Mutations in a nanobody directed against an actinomycete DUF4351 domain-containing protein

The binder covered a largely helical face of the target, a DUF4351 domain-containing protein from Actinomycetes, where phenylalanines and small aliphatic residues lie among a few polar and charged side chains. All structures and binding effects described here were computed, and none was measured in a laboratory.

Target sequence: MSTVPPKYTGPFLGKAFREGFKEGFKEGFKKGQARALVAFLEARGLEVSERVRERITGCDDLDLLARWIRRAVTVESSEQLFG

Starting nanobody (VHH): QVQLQESGGGLVQPGGSLRLSCAASGRLFNVISTSWFRQAPGKEREFVAVAQIIINFTFYADSVQGRFTVSRDDAKNTVYLQMNSLKPEDTAVYYCAILDEDPSGSANVYWGQGTQVTVSS

Co-folded model of the target and the binder:
Amino acid sequence: MSTVPPKYTGPFLGKAFREGFKEGFKEGFKKGQARALVAFLEARGLEVSERVRERITGCDDLDLLARWIRRAVTVESSEQLFG
Amino acid sequence: QVQLQESGGGLVQPGGSLRLSCAASGRLFNVISTSWFRQAPGKEREFVAVAQIIINFTFYADSVQGRFTVSRDDAKNTVYLQMNSLKPEDTAVYYCAILDEDPSGSANVYWGQGTQVTVSS
Repeated sequence: MSTVPPKYTGPFLGKAFREGFKEGFKEGFKKGQARALVAFLEARGLEVSERVRERITGCDDLDLLARWIRRAVTVESSEQLFG
Repeated sequence: QVQLQESGGGLVQPGGSLRLSCAASGRLFNVISTSWFRQAPGKEREFVAVAQIIINFTFYADSVQGRFTVSRDDAKNTVYLQMNSLKPEDTAVYYCAILDEDPSGSANVYWGQGTQVTVSS
């Protein structure tokens, strides 16, 4: 695994570096979406317990995140995202 | 297949403004969110902003709140980042990303190639 900045894009850095770099982008993207979702639930006045916050921020499934974003408008409690 | 292309970067003095564009080519089906990230030399890529389109909510990193604005033009499949009151610490390569849900219900993330923004006197 590598965290070297993207300025190293030549062939001598190899596939493993590029694979690790892509994973870092996915993690940052997921965390950004999760932070925005939590902020939205709070803006709606819903309580976001530590357990709910951890579940949202720990999610590594883009399909689930997309589904939860859709539900966030209509749920009556933050726990209902997961149902 | 889907490709994102950023443009609008450049050299600007502190206090100046730039508008970045992110044009999508290829077919998007149901855009869930559009977002911007940036990466300065030697640093990790950091979150800048996200517009969660489907719920009409936009969220910004603290460091850019009040100075940056995300918008989009659906007809052109283009996302924008308006950057005002630019500071030297905003210097970075800026990347856009789109989260799209295809007709099968699968979520896909597409990334742009990046555009350089340099804020210096």

Residues are numbered sequentially along each chain rather than by an antibody convention, and every mutation was in the binder. Initially, the binder's framework and the base of CDR3 lay against target F25 and F29. CDR2 covered target A36, A39, F40, I69 and V73, CDR1 reached target Q33 and I69, and the CDR3 loop met target L62, D63 and R70.

Variant 1. The starting design received I32→L in CDR1, with S106→G and A107→P in CDR3. I32 had rested on target I69, S106 had grazed target D63, and A107 had touched target L62 while hydrogen bonding to D63 through its backbone. The variant was a poorer predicted binder, with no reliable placement on the target. Proline lacks a backbone NH and may have disrupted the bond to D63.

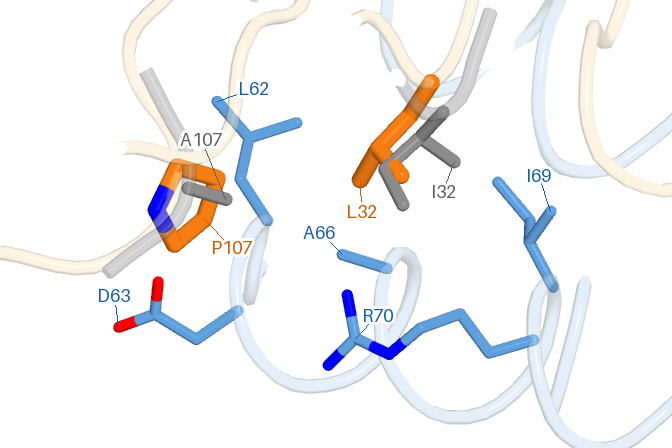
A107→P and I32→L near target L62, D63 and I69, with old side chains gray, new ones orange and target residues blue. Each close-up shows one of several predicted models, with close polar atoms joined by dashes; the description keeps to bonds found in a majority of the models.

Variant 2. I32→Y, S33→A and I55→L altered the contact of I32 with target I69, the hydrogen bond from S33 to target Q33, and the packing of I55 (CDR2) against target F40, I69 and V73. This was expected to be a weaker binder, and its pose was uncertain. Alanine cannot supply serine's hydroxyl, and tyrosine may have been too bulky.

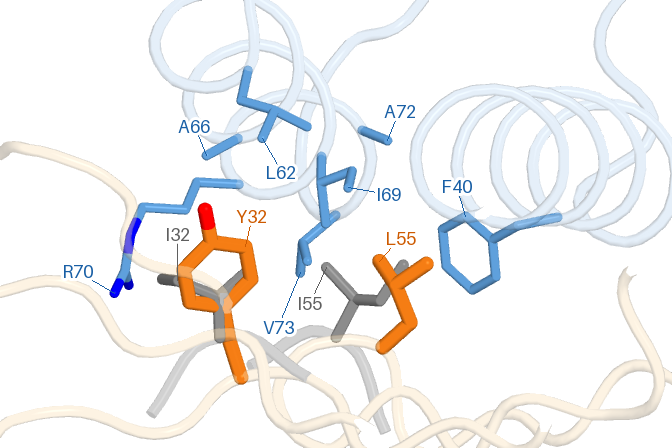
I55→L and I32→Y beside target F40, I69 and V73.

Variant 3. I55→L, at the same hydrophobic patch, was combined with Q52→N and E101→Y. Q52 (CDR2) had hydrogen bonded to target Q33 and touched target A36 and I69, while E101 (CDR3) had formed a salt bridge with target R70. A poorer predicted binder resulted, without a dependable pose. Removing the charge opposite R70 was one plausible cause.

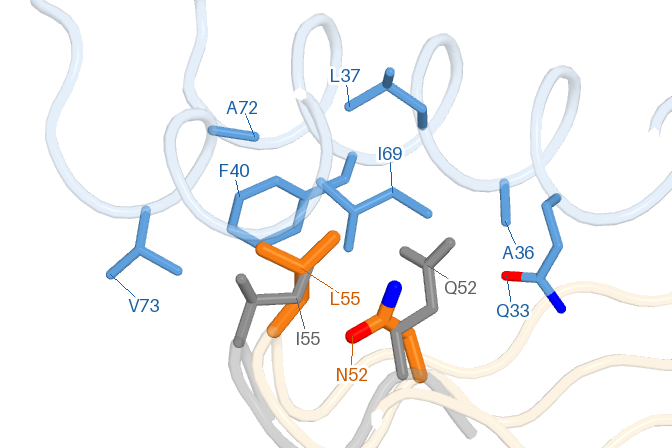
I55→L and Q52→N with target Q33, A36, F40 and I69.

Variant 4. I55→V shortened the side chain on target F40, I69 and V73, while A97→I and L99→V changed CDR3 residues lying on target F29. The variant was expected to be a much weaker binder. No trustworthy complex emerged, but branching close to the backbone at 97 and 99 may have fitted the F29 ring badly.

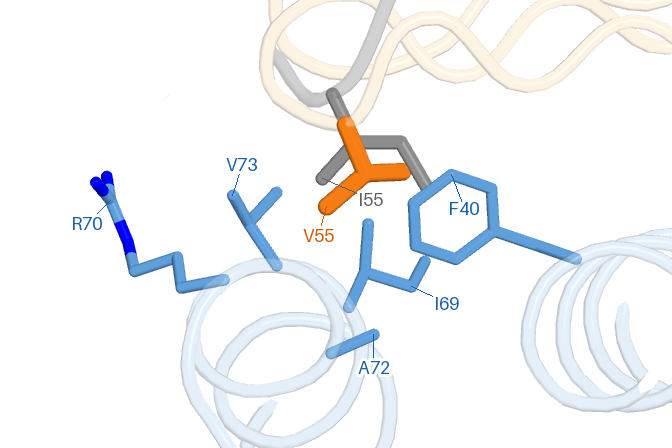
I55→V, laid onto the earlier design's pose, near target F40, I69 and V73.

Variant 5. The mutations were S35→E, F59→G and E101→D. S35 (CDR1) had only brushed target F29 and Q33, F59 (CDR2) had covered target R35, A36 and A39, and E101 had paired with target R70. This was a far poorer predicted binder and could not be placed confidently. Glycine removed an entire packing ring, and glutamate probably brought charge into a sheltered spot.

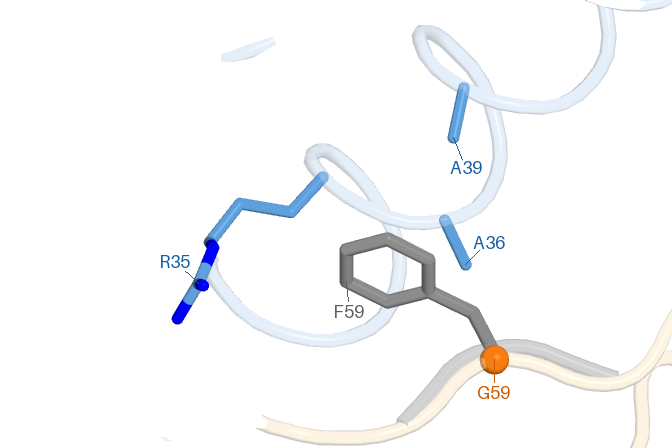
F59→G, laid onto the earlier design's pose, opposite target R35, A36 and A39.

Variant 6. N30→F, F57→W and L99→P replaced a CDR1 residue at the fringe of target R70, a CDR2 ring on target A39 and F40, and the leucine on target F29. The outcome was a much poorer predicted binder with an unresolved pose. Proline may have distorted the base of CDR3, although the larger aromatics could also have contributed.

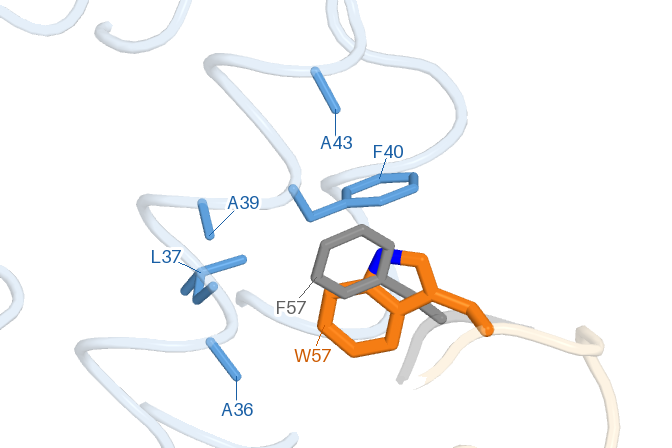
F57→W, laid onto the earlier design's pose, near target A39 and F40.

Variant 7. Q52→L, F57→P and A97→I came together. Q52 had bonded to target Q33 and touched A36 and I69, F57 had lain on target A39 and F40, and A97 on target F29. A much weaker binder was expected, and no convincing pose was found. Losing the ring at 57 or crowding F29 might account for this; the effect of L52 could not be separated.

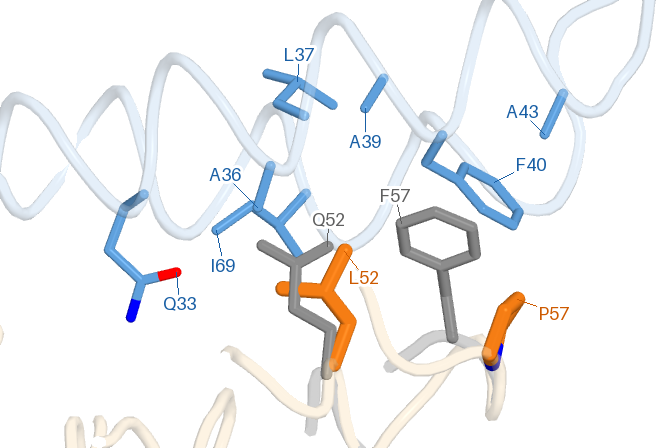
Q52→L and F57→P with target Q33, A36, A39 and F40.

Variant 8. S33→R replaced the serine bonded to target Q33. It was accompanied by V50→P, at a CDR2 position just reaching target G32, Q33 and A36, and by S106→M at the edge of target D63. The variant was a far poorer predicted binder, with no settled orientation. Arginine probably needed more room than was available, and proline may have disturbed the strand.

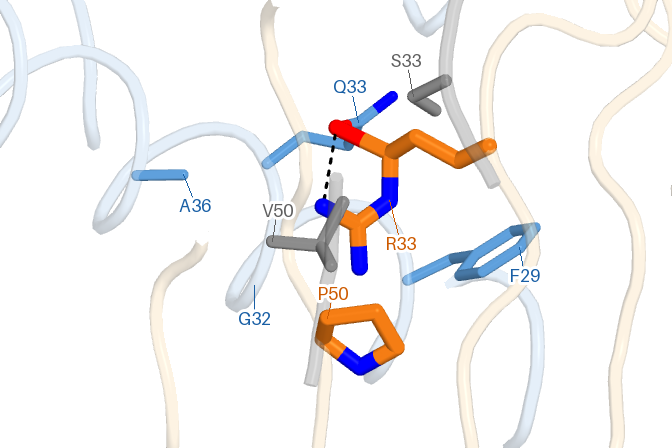
S33→R and V50→P facing target G32, Q33 and A36.

Variant 9. V50→I, A107→K and V109→L enlarged residues that had, respectively, skimmed target G32, Q33 and A36, engaged target L62 and D63, and rested on target F29. The result was a comparable predicted binder, so the starting design was kept. I50 packed against target Q33, L109 added target L62, and K107 touched target A66 and formed a salt bridge with D63. These gains may have been offset by K107 approaching the like-charged target R70, and by binder I32 and Q52 losing their links to target I69 and the Q33 backbone.

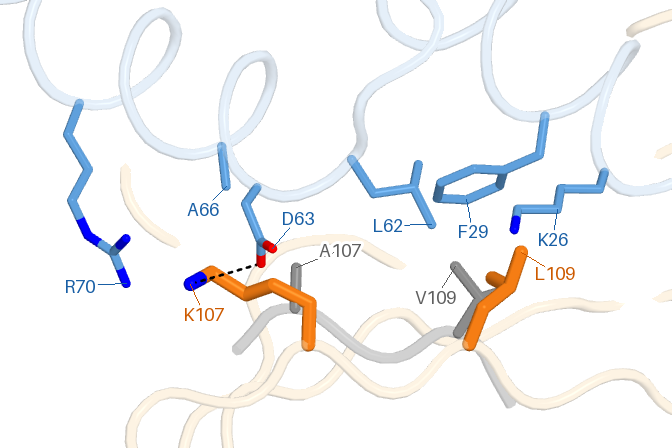
A107→K and V109→L among target F29, L62, D63 and R70.

Variant 10. I32→L and A107→P returned, now with G105→D. I32 had touched target I69, A107 had held target L62 and D63, and G105 had been marginally in contact with D63. This was expected to be a weaker binder, and its placement was unreliable. The result echoed variant 1, pointing toward one or both shared mutations, though aspartate might also have repelled D63.

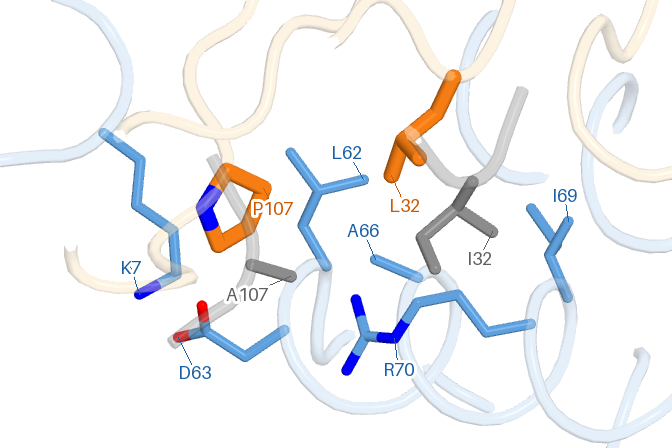
A107→P and I32→L near target L62, D63, A66 and I69.

Variant 11. V50→R, L99→R and S106→Q changed the residues beside target G32, Q33 and A36, on target F29, and near target D63, respectively. The combination was a much poorer predicted binder and gave no credible pose. Burying long, charged side chains against this mostly uncharged surface was probably costly.

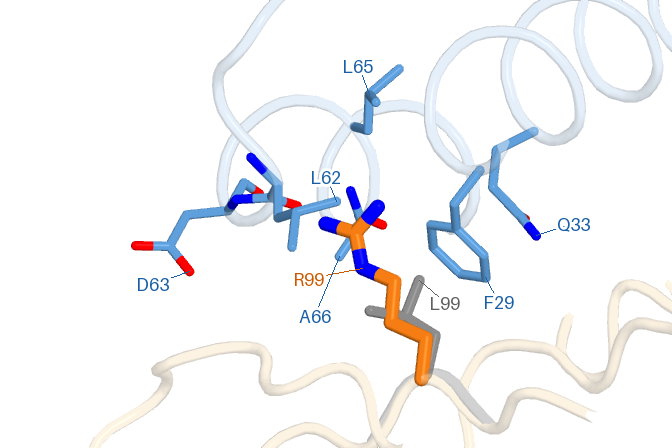
L99→R, laid onto the earlier design's pose, near target F29, Q33 and L62.

Variant 12. I32→V trimmed the residue on target I69, S33→L replaced the partner of target Q33, and F59→Y added a hydroxyl to the ring over target R35, A36 and A39. The variant was expected to be a far weaker binder, and its pose remained doubtful. As in variants 2 and 8, the loss of S33 was a possible cause.

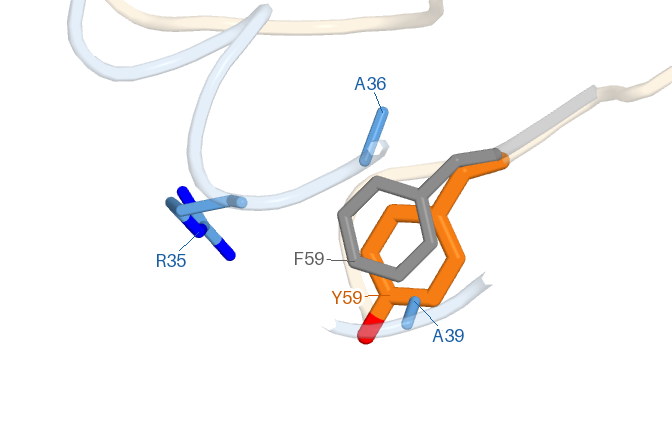
F59→Y, laid onto the earlier design's pose, over target R35, A36 and A39.

Variant 13. I55→L, F59→Y and S106→T modified the contacts with target F40, I69 and V73, with target R35, A36 and A39, and, marginally, with target D63. This was a better predicted binder and became the best design so far, carrying all three mutations forward. L55 additionally reached target A72 and binder F57 gained target A43, while Y59 and T106 kept their predecessors' contacts. Binder Q52 lost its hydrogen bonds to target Q33 and its contact with I69. Fuller hydrophobic packing may have outweighed those losses, suggesting that accompanying mutations had hampered L55 and Y59 earlier.

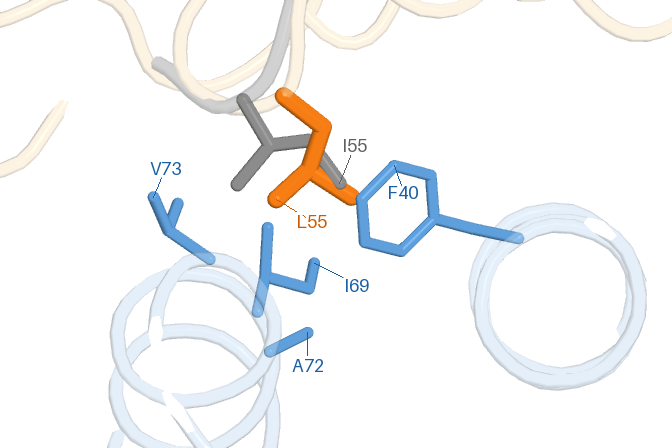
I55→L against target F40, I69, A72 and V73.

Variant 14. The best design so far received F57→T, Y59→R and T106→D. F57 had covered target A39, F40 and A43, Y59 had covered target R35, A36 and A39, and T106 had grazed target D63. A far poorer predicted binder resulted, with no secure pose. Both rings were gone, and the new charges may have been repelled by target R35 and D63.

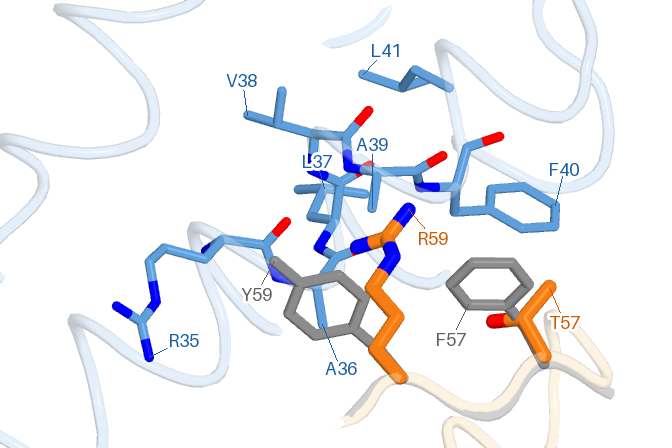
Y59→R and F57→T, laid onto the earlier design's pose, near target R35, A36, A39 and F40.

Variant 15. N30→L, S33→G and V50→I affected a slight contact with target R70, the hydrogen bond to target Q33, and a loose contact with target Q33 and A36. This was expected to be a much weaker binder than variant 13, and it could not be positioned reliably. Since I50 had been accommodated in variant 9, suspicion fell more on the missing serine, although L30 was not excluded.

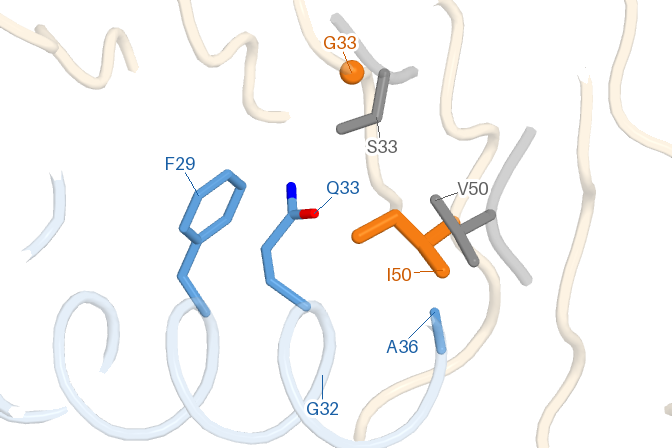
V50→I and S33→G beside target F29, Q33 and A36.

Variant 16. L55→Y, F57→Y and T106→A replaced the residues on target F40, I69, A72 and V73, on target A39, F40 and A43, and beside target D63. The variant was a poorer predicted binder. Y55 no longer reached A72, whereas Y57 and A106 kept the earlier contacts and binder I54 gained target I69. Tyrosine may have fitted the hydrophobic patch less closely than leucine.

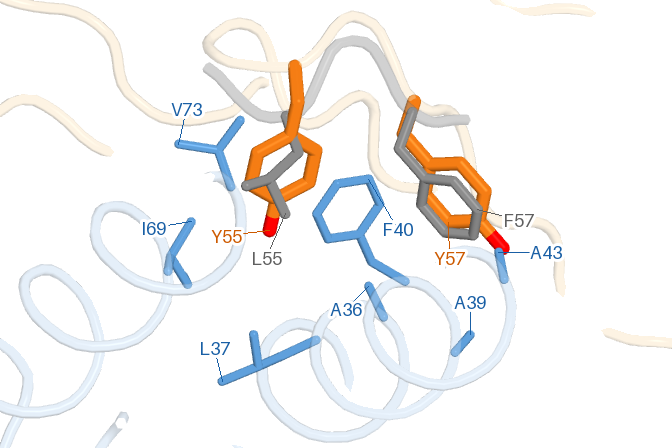
L55→Y and F57→Y with target A39, F40, A43, I69 and V73.

Variant 17. The mutations were N30→I, V50→L and V109→P. N30 had brushed target R70, V50 had brushed target Q33 and A36, and V109 now lay on target F29 and L62. A weaker binder was expected. I30 and P109 preserved these contacts, L50 packed more fully, and binder Q52 regained target Q33 and I69. However, binder I32 left target I69, binder F47 left target G32, and a hydrogen bond from binder S35 to target Q33 disappeared. The larger L50 may have shifted the interface.

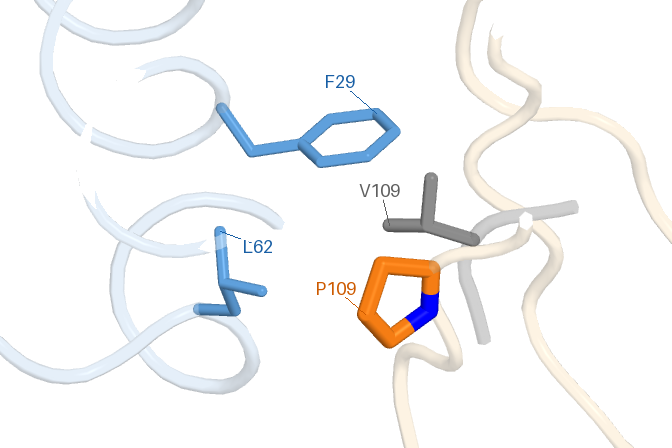
V109→P next to target F29 and L62.

Variant 18. T34→A changed a CDR1 residue without a persistent target contact, Y59→F restored the original ring over target R35, A36 and A39, and A107→N replaced the residue on target L62 and D63. This was an essentially equivalent predicted binder, and variant 13 was retained. A34 stayed clear of the target and F59 kept the same neighbors. N107 hydrogen bonded to D63 and exchanged L62 for target A66, apparently an even trade.

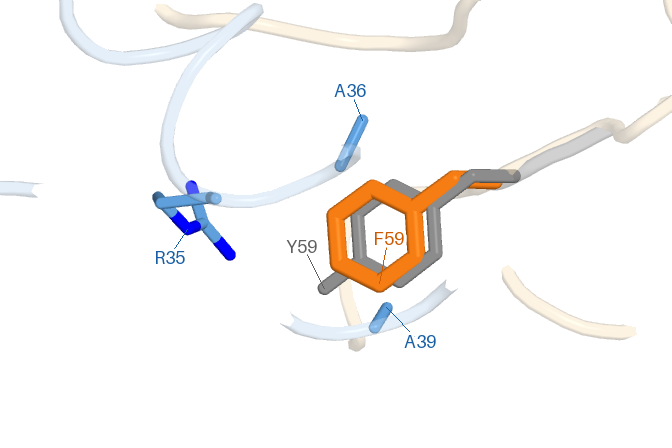
Y59→F over target R35, A36 and A39.

Variant 19. Q52→L, Y59→F and N108→T were combined. Q52 by now touched only target A36, Y59 covered target R35, A36 and A39, and N108 (CDR3) had no stable contact. The variant was a far better predicted binder, and all three mutations were kept. L52 bridged target A36 and I69, F59 maintained its contacts, and T108 remained off the target. Replacing a glutamine that no longer bonded to the target with a nonpolar side chain was the likeliest explanation, though it was not isolated. In variant 7, L52 had come with P57 and I97, and in a design where Q52 still bonded to target Q33.

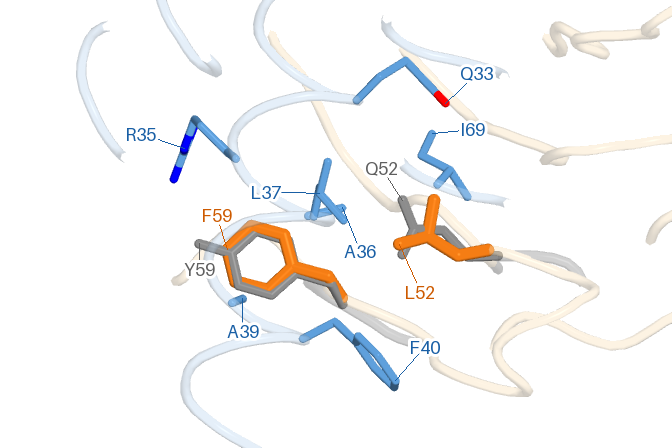
Q52→L and Y59→F with target R35, A36, A39 and I69.

Variant 19 was the best design overall. It differed from the start by Q52→L, I55→L, S106→T and N108→T and was expected to be a much stronger binder, although its interface was modelled with only moderate confidence.

Final sequence: QVQLQESGGGLVQPGGSLRLSCAASGRLFNVISTSWFRQAPGKEREFVAVALIILNFTFYADSVQGRFTVSRDDAKNTVYLQMNSLKPEDTAVYYCAILDEDPSGTATVYWGQGTQVTVSS

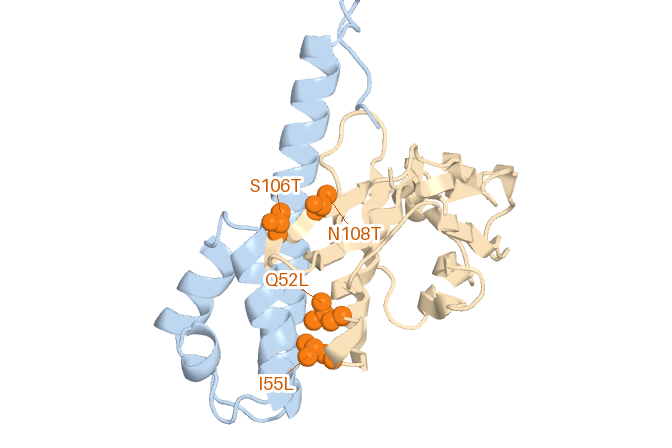
The whole final complex, with the target pale blue, the binder pale orange and side chains differing from the start as orange spheres.

For this target, the predictions favored a continuous hydrophobic CDR2 surface: leucine at binder 52 between target A36 and I69, leucine at 55 on target F40, I69, A72 and V73, phenylalanine at 57, and phenylalanine or tyrosine at 59 over target R35, A36 and A39. Target F25 and F29 were covered by binder framework residues F37, R45, Y95 and W111, which were never varied, and by nonpolar A97, L99 and V109. The favored design also kept binder I32 against target A66 and I69, small hydroxyl side chains at 33 and 35 for target Q33, glutamate at 101 for target R70, and a backbone at 107 able to bond to target D63, where lysine and asparagine were also accommodated.

Because mutations always came in groups, the warnings are inferences. The predictions disfavored variants that replaced binder I32, S33, A97, L99 or E101, removed the rings at 57 or 59, introduced proline at the interface, buried charge at 33, 35, 50 or 99, or placed an acidic residue at 105 or 106 beside target D63.